Mutating a nanobody against a Paracoccus META domain protein

The starting design is a 119-residue nanobody that lies across strands and loops of a META domain-containing protein from Paracoccus, using all three CDRs and part of its framework.

Target sequence: MRCSDLAKLAAVTFIAGCAPVAAPPLDGSYRLAGIDGAPIAGTANLQIDGATLSGHGPCNRFHAQNLSQWPQIDLTAIASTRRLCVQDGGEAAFLAALGQVETARRTRDVLTLSGPDHILRFTAE

Starting nanobody: QVQLQESGGGLVQSGGSLRLSCAASRNISSIELMGWYRQAPGNQRELVASIYDPDKTFYVDSVKGRFTISRDIAENTVYLQMNSLNPEDTAVYYCKGEFFSGSSLEDYWGKGTQVTVSS

Structure prediction before any mutation:
């Protein structure tokens, strides 16, 4: 059996390399630089491993699955721990903005997650 | 290295309008986040408005409906149209740009322009 058969035009599907060009690799560790150009109260980080997003806000750990496919994002189901947070609003702002992001773009060492109301910018570590 | 220069500040009566301009010494593209910030005496510098990709705009609640941020990529300039000004808008207004330096973004700030709103 040869890949040259016309009945093997579906053999294009046997070549794993015939998949669409993958988005730039987004996997990695990131530190939040800001939301809409401003820092939050406290710090936040983000790890991307395939569809899994996890990290730590100012007070609590969080994790989520991207229910869409990169670079499209759906994180409406973010789970987090529930420690008391003394930081004034930074964690709530971060998690609320993160839950509304719709697209990802990485340019060099900067990851940008953007949604209808907010942009989060991260620096790769 | 990037230089940002604000202009258009001044004294204006309550209810009046001003248009601030921020000229960049380097080309502005759609991937830079540009913004206007203000600092009143005794206060921390605060975000007023920002613009990104290609025309996503963000405003703090206190200026929504009154201020409009825009950019002219061909002129390397960002604008802040400020309408219905009130004395609480009195501050030094700063332009900020996030520009790539190698593989990472760096923040560049203008020197600021004074806006004074008299009652």
């Amino acid at each position: 059996m040869r890949c040259s058969d016309l009945a093997k035009l579906a053999a294009v599907t046997f070549i794993a390399g015939c998949a669409p060009v993958a988005a730039p690799p987004l996997d990695g560790s990131y530190r939040l630089a800001g939301i809409d150009g401003a820092p939050i109260a406290g710090t936040a980080n983000l790890q991307i491993d395939g569809a899994t997003l996890s990290g730590h806000g100012p007070c609590n750990r969080f994790h989520a699955q991207n229910l869409s496919q990169w670079p499209q994002i759906d994180l409406t189901a973010i789970a987090s721990t529930r420690r008391l947070c003394v930081q004034d609003g930074g964690e709530a702002a971060f998690l609320a903005a993160l839950g509304q992001v719709e697209t990802a773009r990485r340019t060099r060492d900067v990851l940008t997650l953007s949604g209808p109301d907010h942009i989060l910018r991260f620096t790769a570590e | 290295q990037v230089q940002l220069q604000e202009s258009g500040g001044g004294l204006v009566q309550s209810g009046g309008s001003l248009r601030l301009s921020c000229a960049a010494s380097r080309n502005i593209s759609s991937i830079e986040l540009m913004g206007w910030y203000r600092q009143a005496p005794g206060n921390q510098r605060e975000l007023v408005a920002s613009i990104y990709d290609p025309d996503k705009t963000f405003y703090v609640d206190s200026v929504k409906g009154r201020f409009t941020i825009s950019r002219d990529i061909a002129e390397n300039t960002v604008y802040l149209q400020m309408n219905s000004l009130n004395p609480e808008d009195t501050a030094v207004y700063y332009c900020k740009g996030e520009f790539f330096s190698g593989s990472s973004l760096e923040d560049y700030w203008g020197k600021g322009t004074q806006v004074t709103v008299s009652s």

Both chains are numbered sequentially, without an antibody scheme. The nanobody's Y37, S50 and K96 hydrogen-bond to the target backbone at D36 and G37. CDR2 covers target I119, while CDR3 reaches target R121 and the stretch from T107 to V110. All structures and binding effects here are computed; none was measured.

1. The first mutant is F100Y/S103Q, in CDR3. F100 rests on target T107, R108 and V110, and S103 hydrogen-bonds to target D109. The change is predicted to hurt binding badly. No reliable binding pose emerges, so neither mutation can be singled out, and the starting design stays.

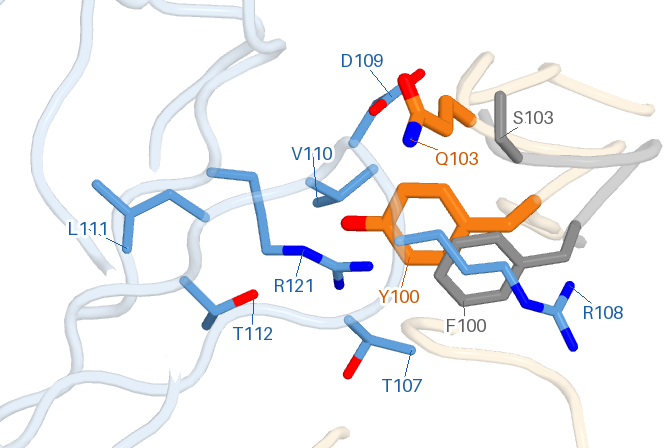
F100Y/S103Q overlaid on the earlier pose, with old side chains gray, new ones orange, and target residues T107 to T112 and R121 blue. In every panel, a dashed line is a polar contact in that particular model; the text follows the consensus of the predictions, so the two can differ.

2. I31D/F100D replaces a CDR1 isoleucine that grazes target R105, T107 and R121, along with that same CDR3 phenylalanine. Introducing the pair raises predicted affinity, making this the best design so far. D31 forms a salt bridge with target R105 and a backbone hydrogen bond to R121. D100 hydrogen-bonds to target T107 and still touches V110, though S103 loses its backbone bond to target D109. Acids plausibly suit this arginine-rich surface, but the credit cannot be divided.

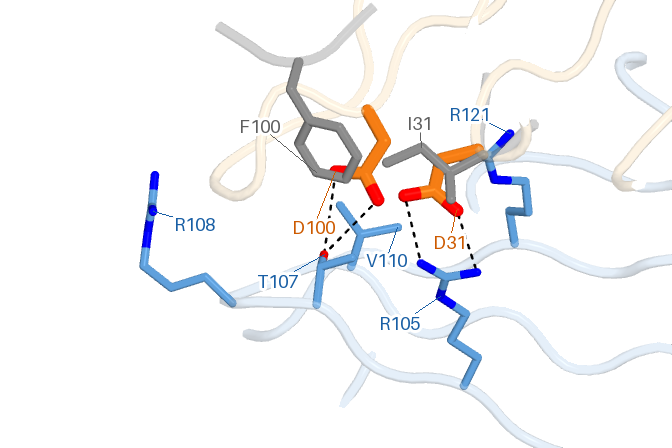
I31D/F100D among target R105, T107, R108, V110 and R121.

3. Y52D/S103N alters a CDR2 tyrosine lying on target T112 and I119, and a serine now only brushing target R108 and D109. With these mutations, binding would probably be severely compromised. The nanobody cannot be placed with confidence. Swapping a ring for a charge beside an isoleucine may be the cause, although S103N could contribute.

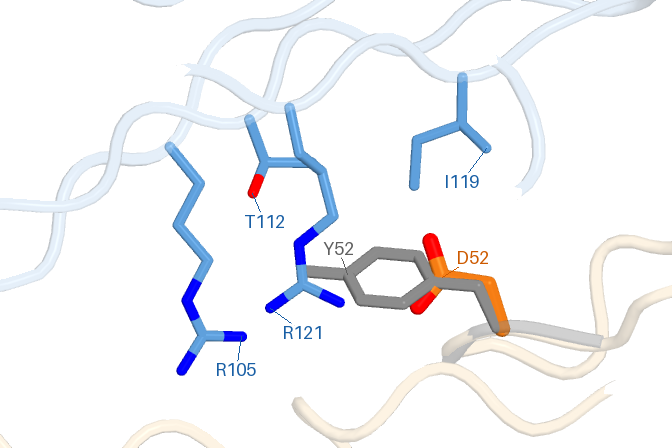
Y52D overlaid on the earlier pose, near target R105, T112, I119 and R121.

4. D31F removes the aspartate that bonds to target R105 and R121. The change is predicted to be about neutral for binding, and D31 stays. F31 finds no stable contact and Y52 leaves target T112, but the binder's E32 now forms salt bridges with both arginines. One acid seems able to stand in for its neighbor.

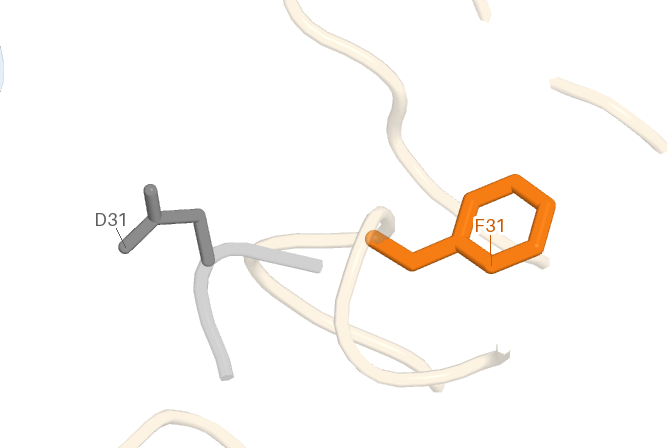
D31F, with the old binder overlaid on the new pose and no target residue near enough to draw.

5. F58Y adds a hydroxyl to the CDR2 ring seated against target D36, D117, H118 and I119. Introducing it raises predicted affinity substantially, and it is carried forward. Y58 keeps that packing and hydrogen-bonds to the backbone of target G115. Further hydrogen bonds link binder S30, K56 and the E98 backbone to target R105, S114 and R121, respectively. The hydroxyl probably anchors a ring that already fits, helping the wider interface settle.

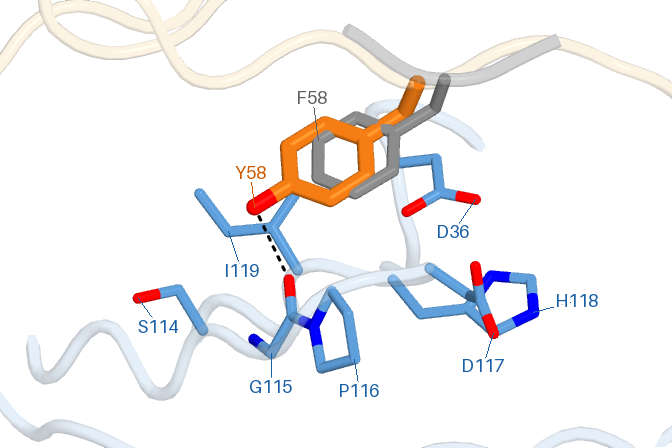
F58Y beside target D36 and S114 to I119.

6. In the best design so far, D31 touches target T107, E98 forms a salt bridge with target R121, and both backbones bond to that arginine. If D31Q/E98L were made, binding would probably be badly compromised. No dependable pose is found. Removing two acids near an arginine is a likely cause, though this mutant cannot separate their effects.

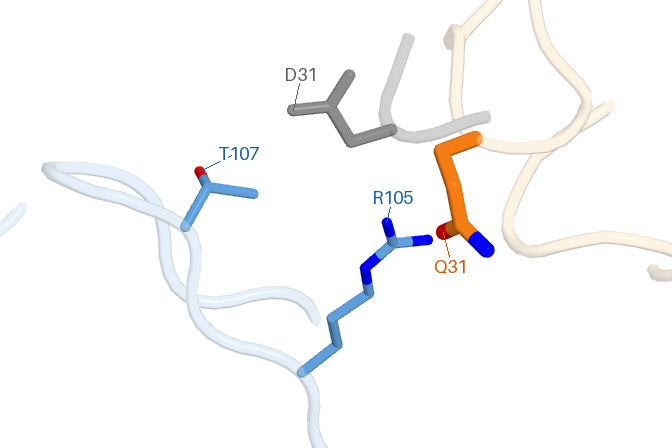
D31Q overlaid on the earlier pose, near target R105 and T107.

7. Y58L puts leucine where the tyrosine meets target D36, G115 and D117 to I119. The change is predicted to hurt binding greatly, leaving no convincing complex. Leucine is hydrophobic but has neither a flat ring nor a hydroxyl, so greasiness alone appears insufficient here.

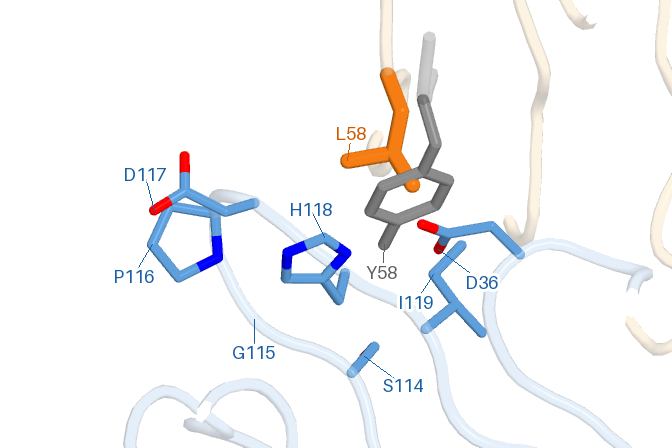
Y58L with target D36 and S114 to I119.

8. S30G strips the side chain from a CDR1 serine that hydrogen-bonds to target R105. Introducing it keeps modelled affinity about level, and S30 is retained. Glycine hardly reaches the arginine, but binder D53 gains a salt bridge to it, which may compensate.

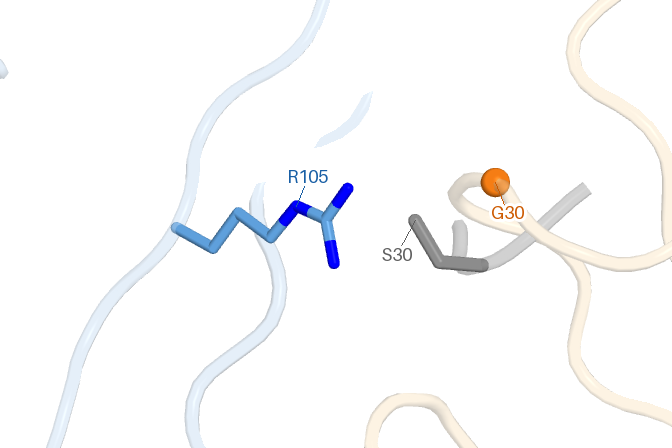
S30G next to target R105.

9. L33H changes a CDR1 leucine nestled against target I119 and R121. With histidine there, binding would probably be severely compromised. The pose becomes uncertain, perhaps because a polar ring is a poor partner for isoleucine and the aliphatic stem of arginine.

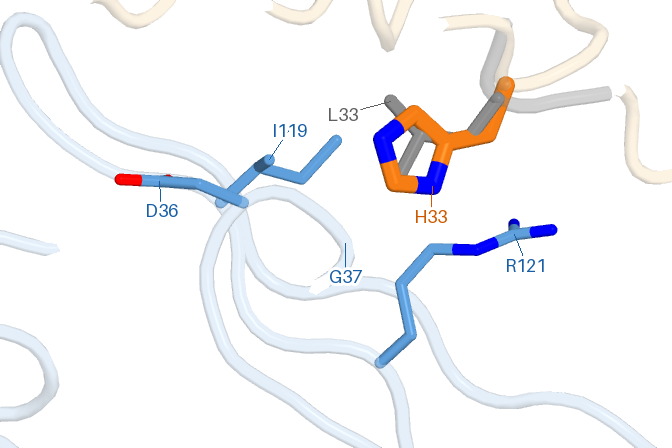
L33H overlaid on the earlier pose, among target D36, G37, I119 and R121.

10. Y58W/G102Y enlarges both the tyrosine bonded to target G115 and a CDR3 glycine skimming target R108 and D109. The change is predicted to hurt binding badly. W58 packs against and hydrogen-bonds to target D36 but gives up G115 and D117 to I119, while Y102 only grazes target D109. Binder S30, K56 and D100 lose hydrogen bonds, despite some new packing by L47 and K56. Tryptophan may be too large for the site, though G102Y could share the blame.

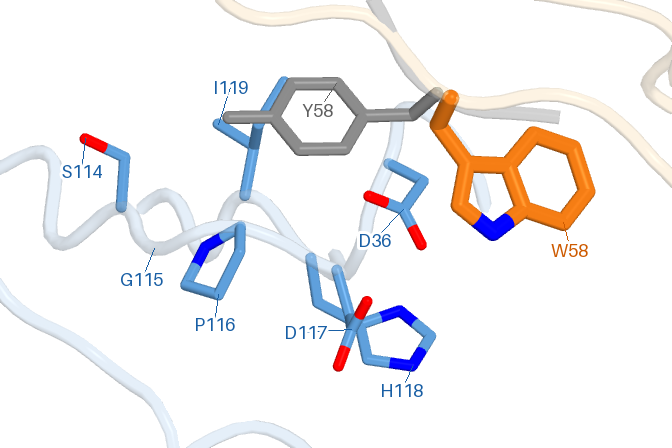
Y58W alongside target D36 and S114 to I119.

11. E98L, now alone, removes the glutamate paired with target R121. Introducing it sharply lowers predicted affinity, and no trustworthy pose remains. Leucine cannot form the salt bridge, which therefore looks central. This mutation would be enough to account for the D31Q/E98L result.

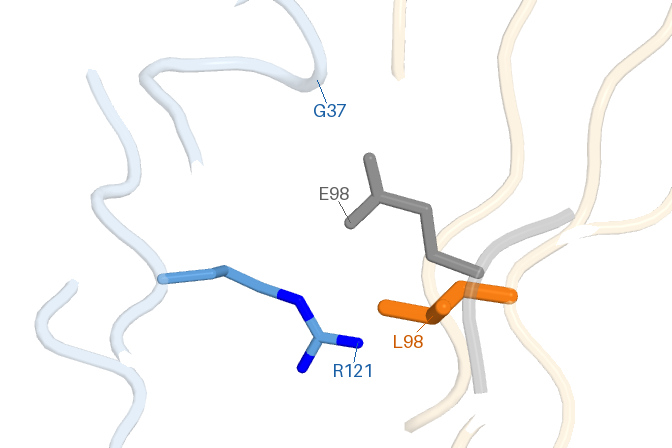
E98L overlaid on the earlier pose, near target G37 and R121.

12. Y52S takes away the ring covering target T112 and I119. If it were made, binding would probably be heavily compromised. The nanobody again has no well-defined placement. Since serine is uncharged, lost packing is the simplest explanation that also fits Y52D/S103N.

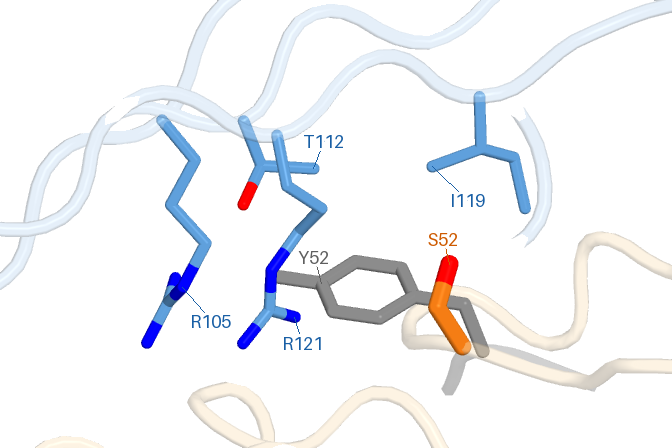
Y52S with target R105, T112, I119 and R121.

13. G102I adds a branched side chain where glycine lightly brushes target R108 and D109. The change is computed to be roughly neutral for binding and is not kept. Isoleucine makes equally little contact. This tolerance of bulk points toward Y58W as the trouble in mutant 10, without proving it.

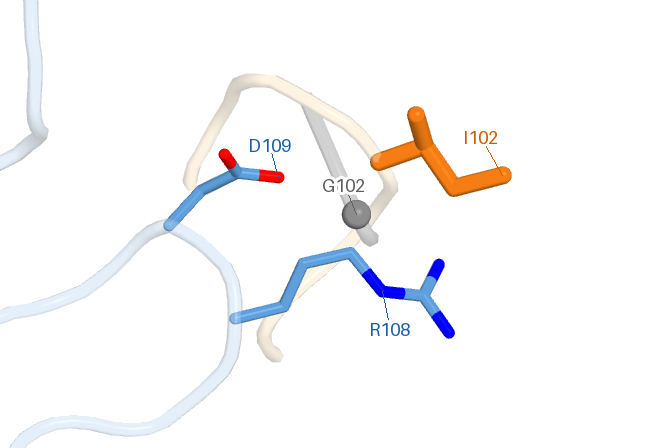
G102I beside target R108 and D109.

14. L33W enlarges the leucine lying against target I119 and R121. Introducing it lowers expected affinity steeply, with no credible pose. Tryptophan is amply hydrophobic, so together with L33H this suggests a site that needs leucine's shape and accommodates rigid rings poorly.

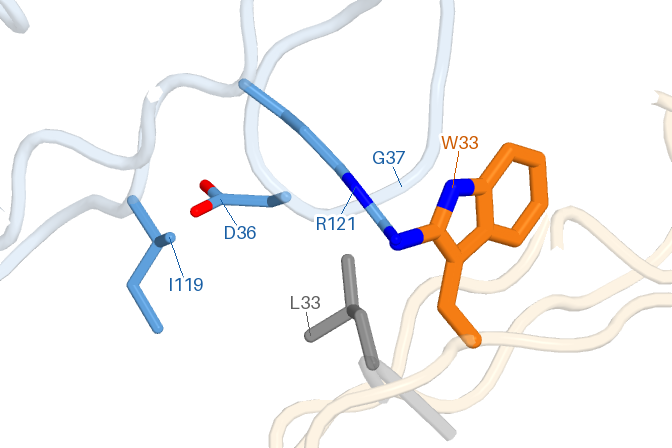
L33W among target D36, G37, I119 and R121.

15. E32F replaces a CDR1 glutamate that scarcely reaches target R121. With this mutation, binding would probably be improved, and it becomes the best design so far. F32 itself makes just as little contact, but CDR3 rearranges its bonds. D100 trades hydrogen bonds with target R108 and D109 for a salt bridge to R121, and the G102 backbone bonds to target T107 and R108. Meanwhile D31 comes off target T107. The benefit looks indirect, as F32's own contacts do not explain it.

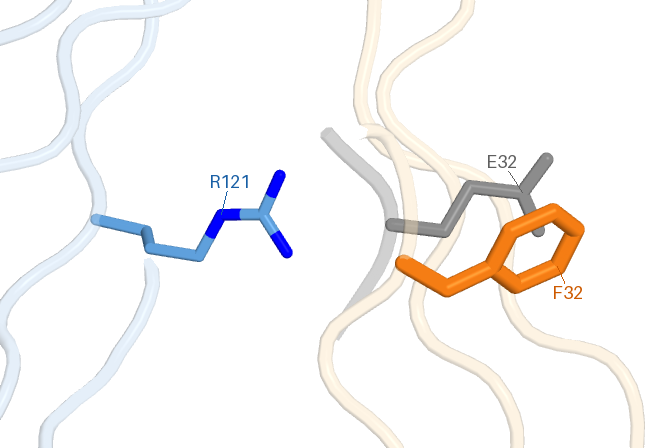
E32F near target R121.

16. S103D puts an acid where serine skirts target R108, D109 and V110. The change is predicted to be about neutral for binding, and S103 stays. D103 forms a salt bridge with target R108 but also sits near the negative D109, so attraction and repulsion may cancel.

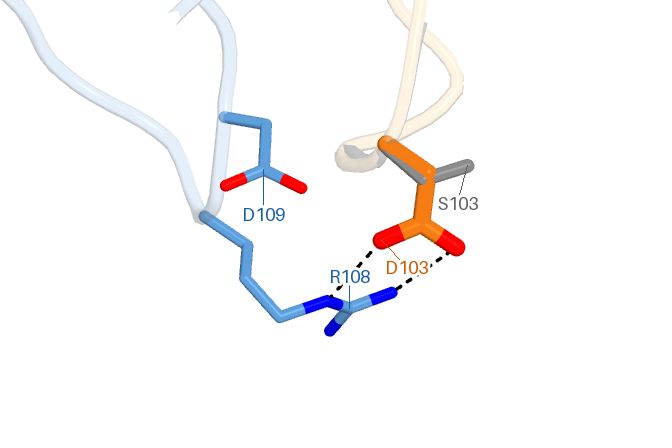
S103D beside target R108 and D109.

The best design overall carries I31D/E32F/F58Y/F100D. Its interface is confidently modelled, and it is predicted to bind far better than the starting nanobody.

Final sequence: QVQLQESGGGLVQSGGSLRLSCAASRNISSDFLMGWYRQAPGNQRELVASIYDPDKTYYVDSVKGRFTISRDIAENTVYLQMNSLNPEDTAVYYCKGEFDSGSSLEDYWGKGTQVTVSS

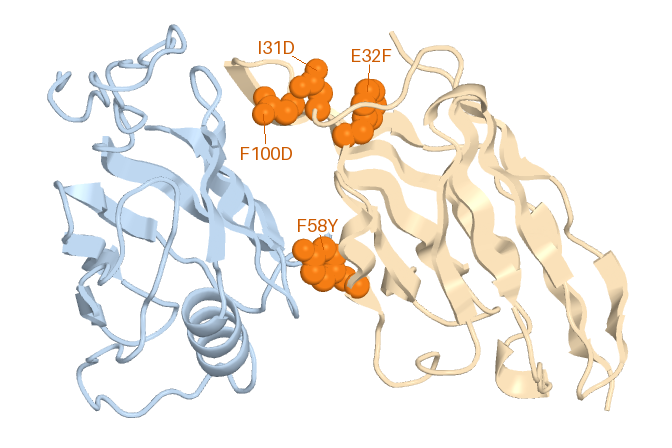
The final complex, with the target pale blue, the binder pale orange and the I31D/E32F/F58Y/F100D side chains as orange spheres.

The predictions favor a binder that fits closely around target I119, with leucine at binder position 33 and tyrosines at 52 and 58, the last also bonding to the backbone of target G115. They favor acids facing the target's arginines, above all E98 against R121. Aspartates at binder positions 31 and 100, beneficial as a pair, end up bridging to target R105 and R121, although D31 proved replaceable while E32 was present. Not every nearby acid helps, since phenylalanine is preferred to glutamate at 32. Binder Y37, S50 and K96 hold the target backbone at D36 and G37 in both the starting and final designs, but were never varied.

The predictions argue against rings at binder position 33, small polar residues at 52, leucine and probably tryptophan at 58, loss of the acid at 98, and the F100Y/S103Q combination. Positions 30, 102 and 103 each tolerate the single mutation tried there, with no clear gain in predicted binding.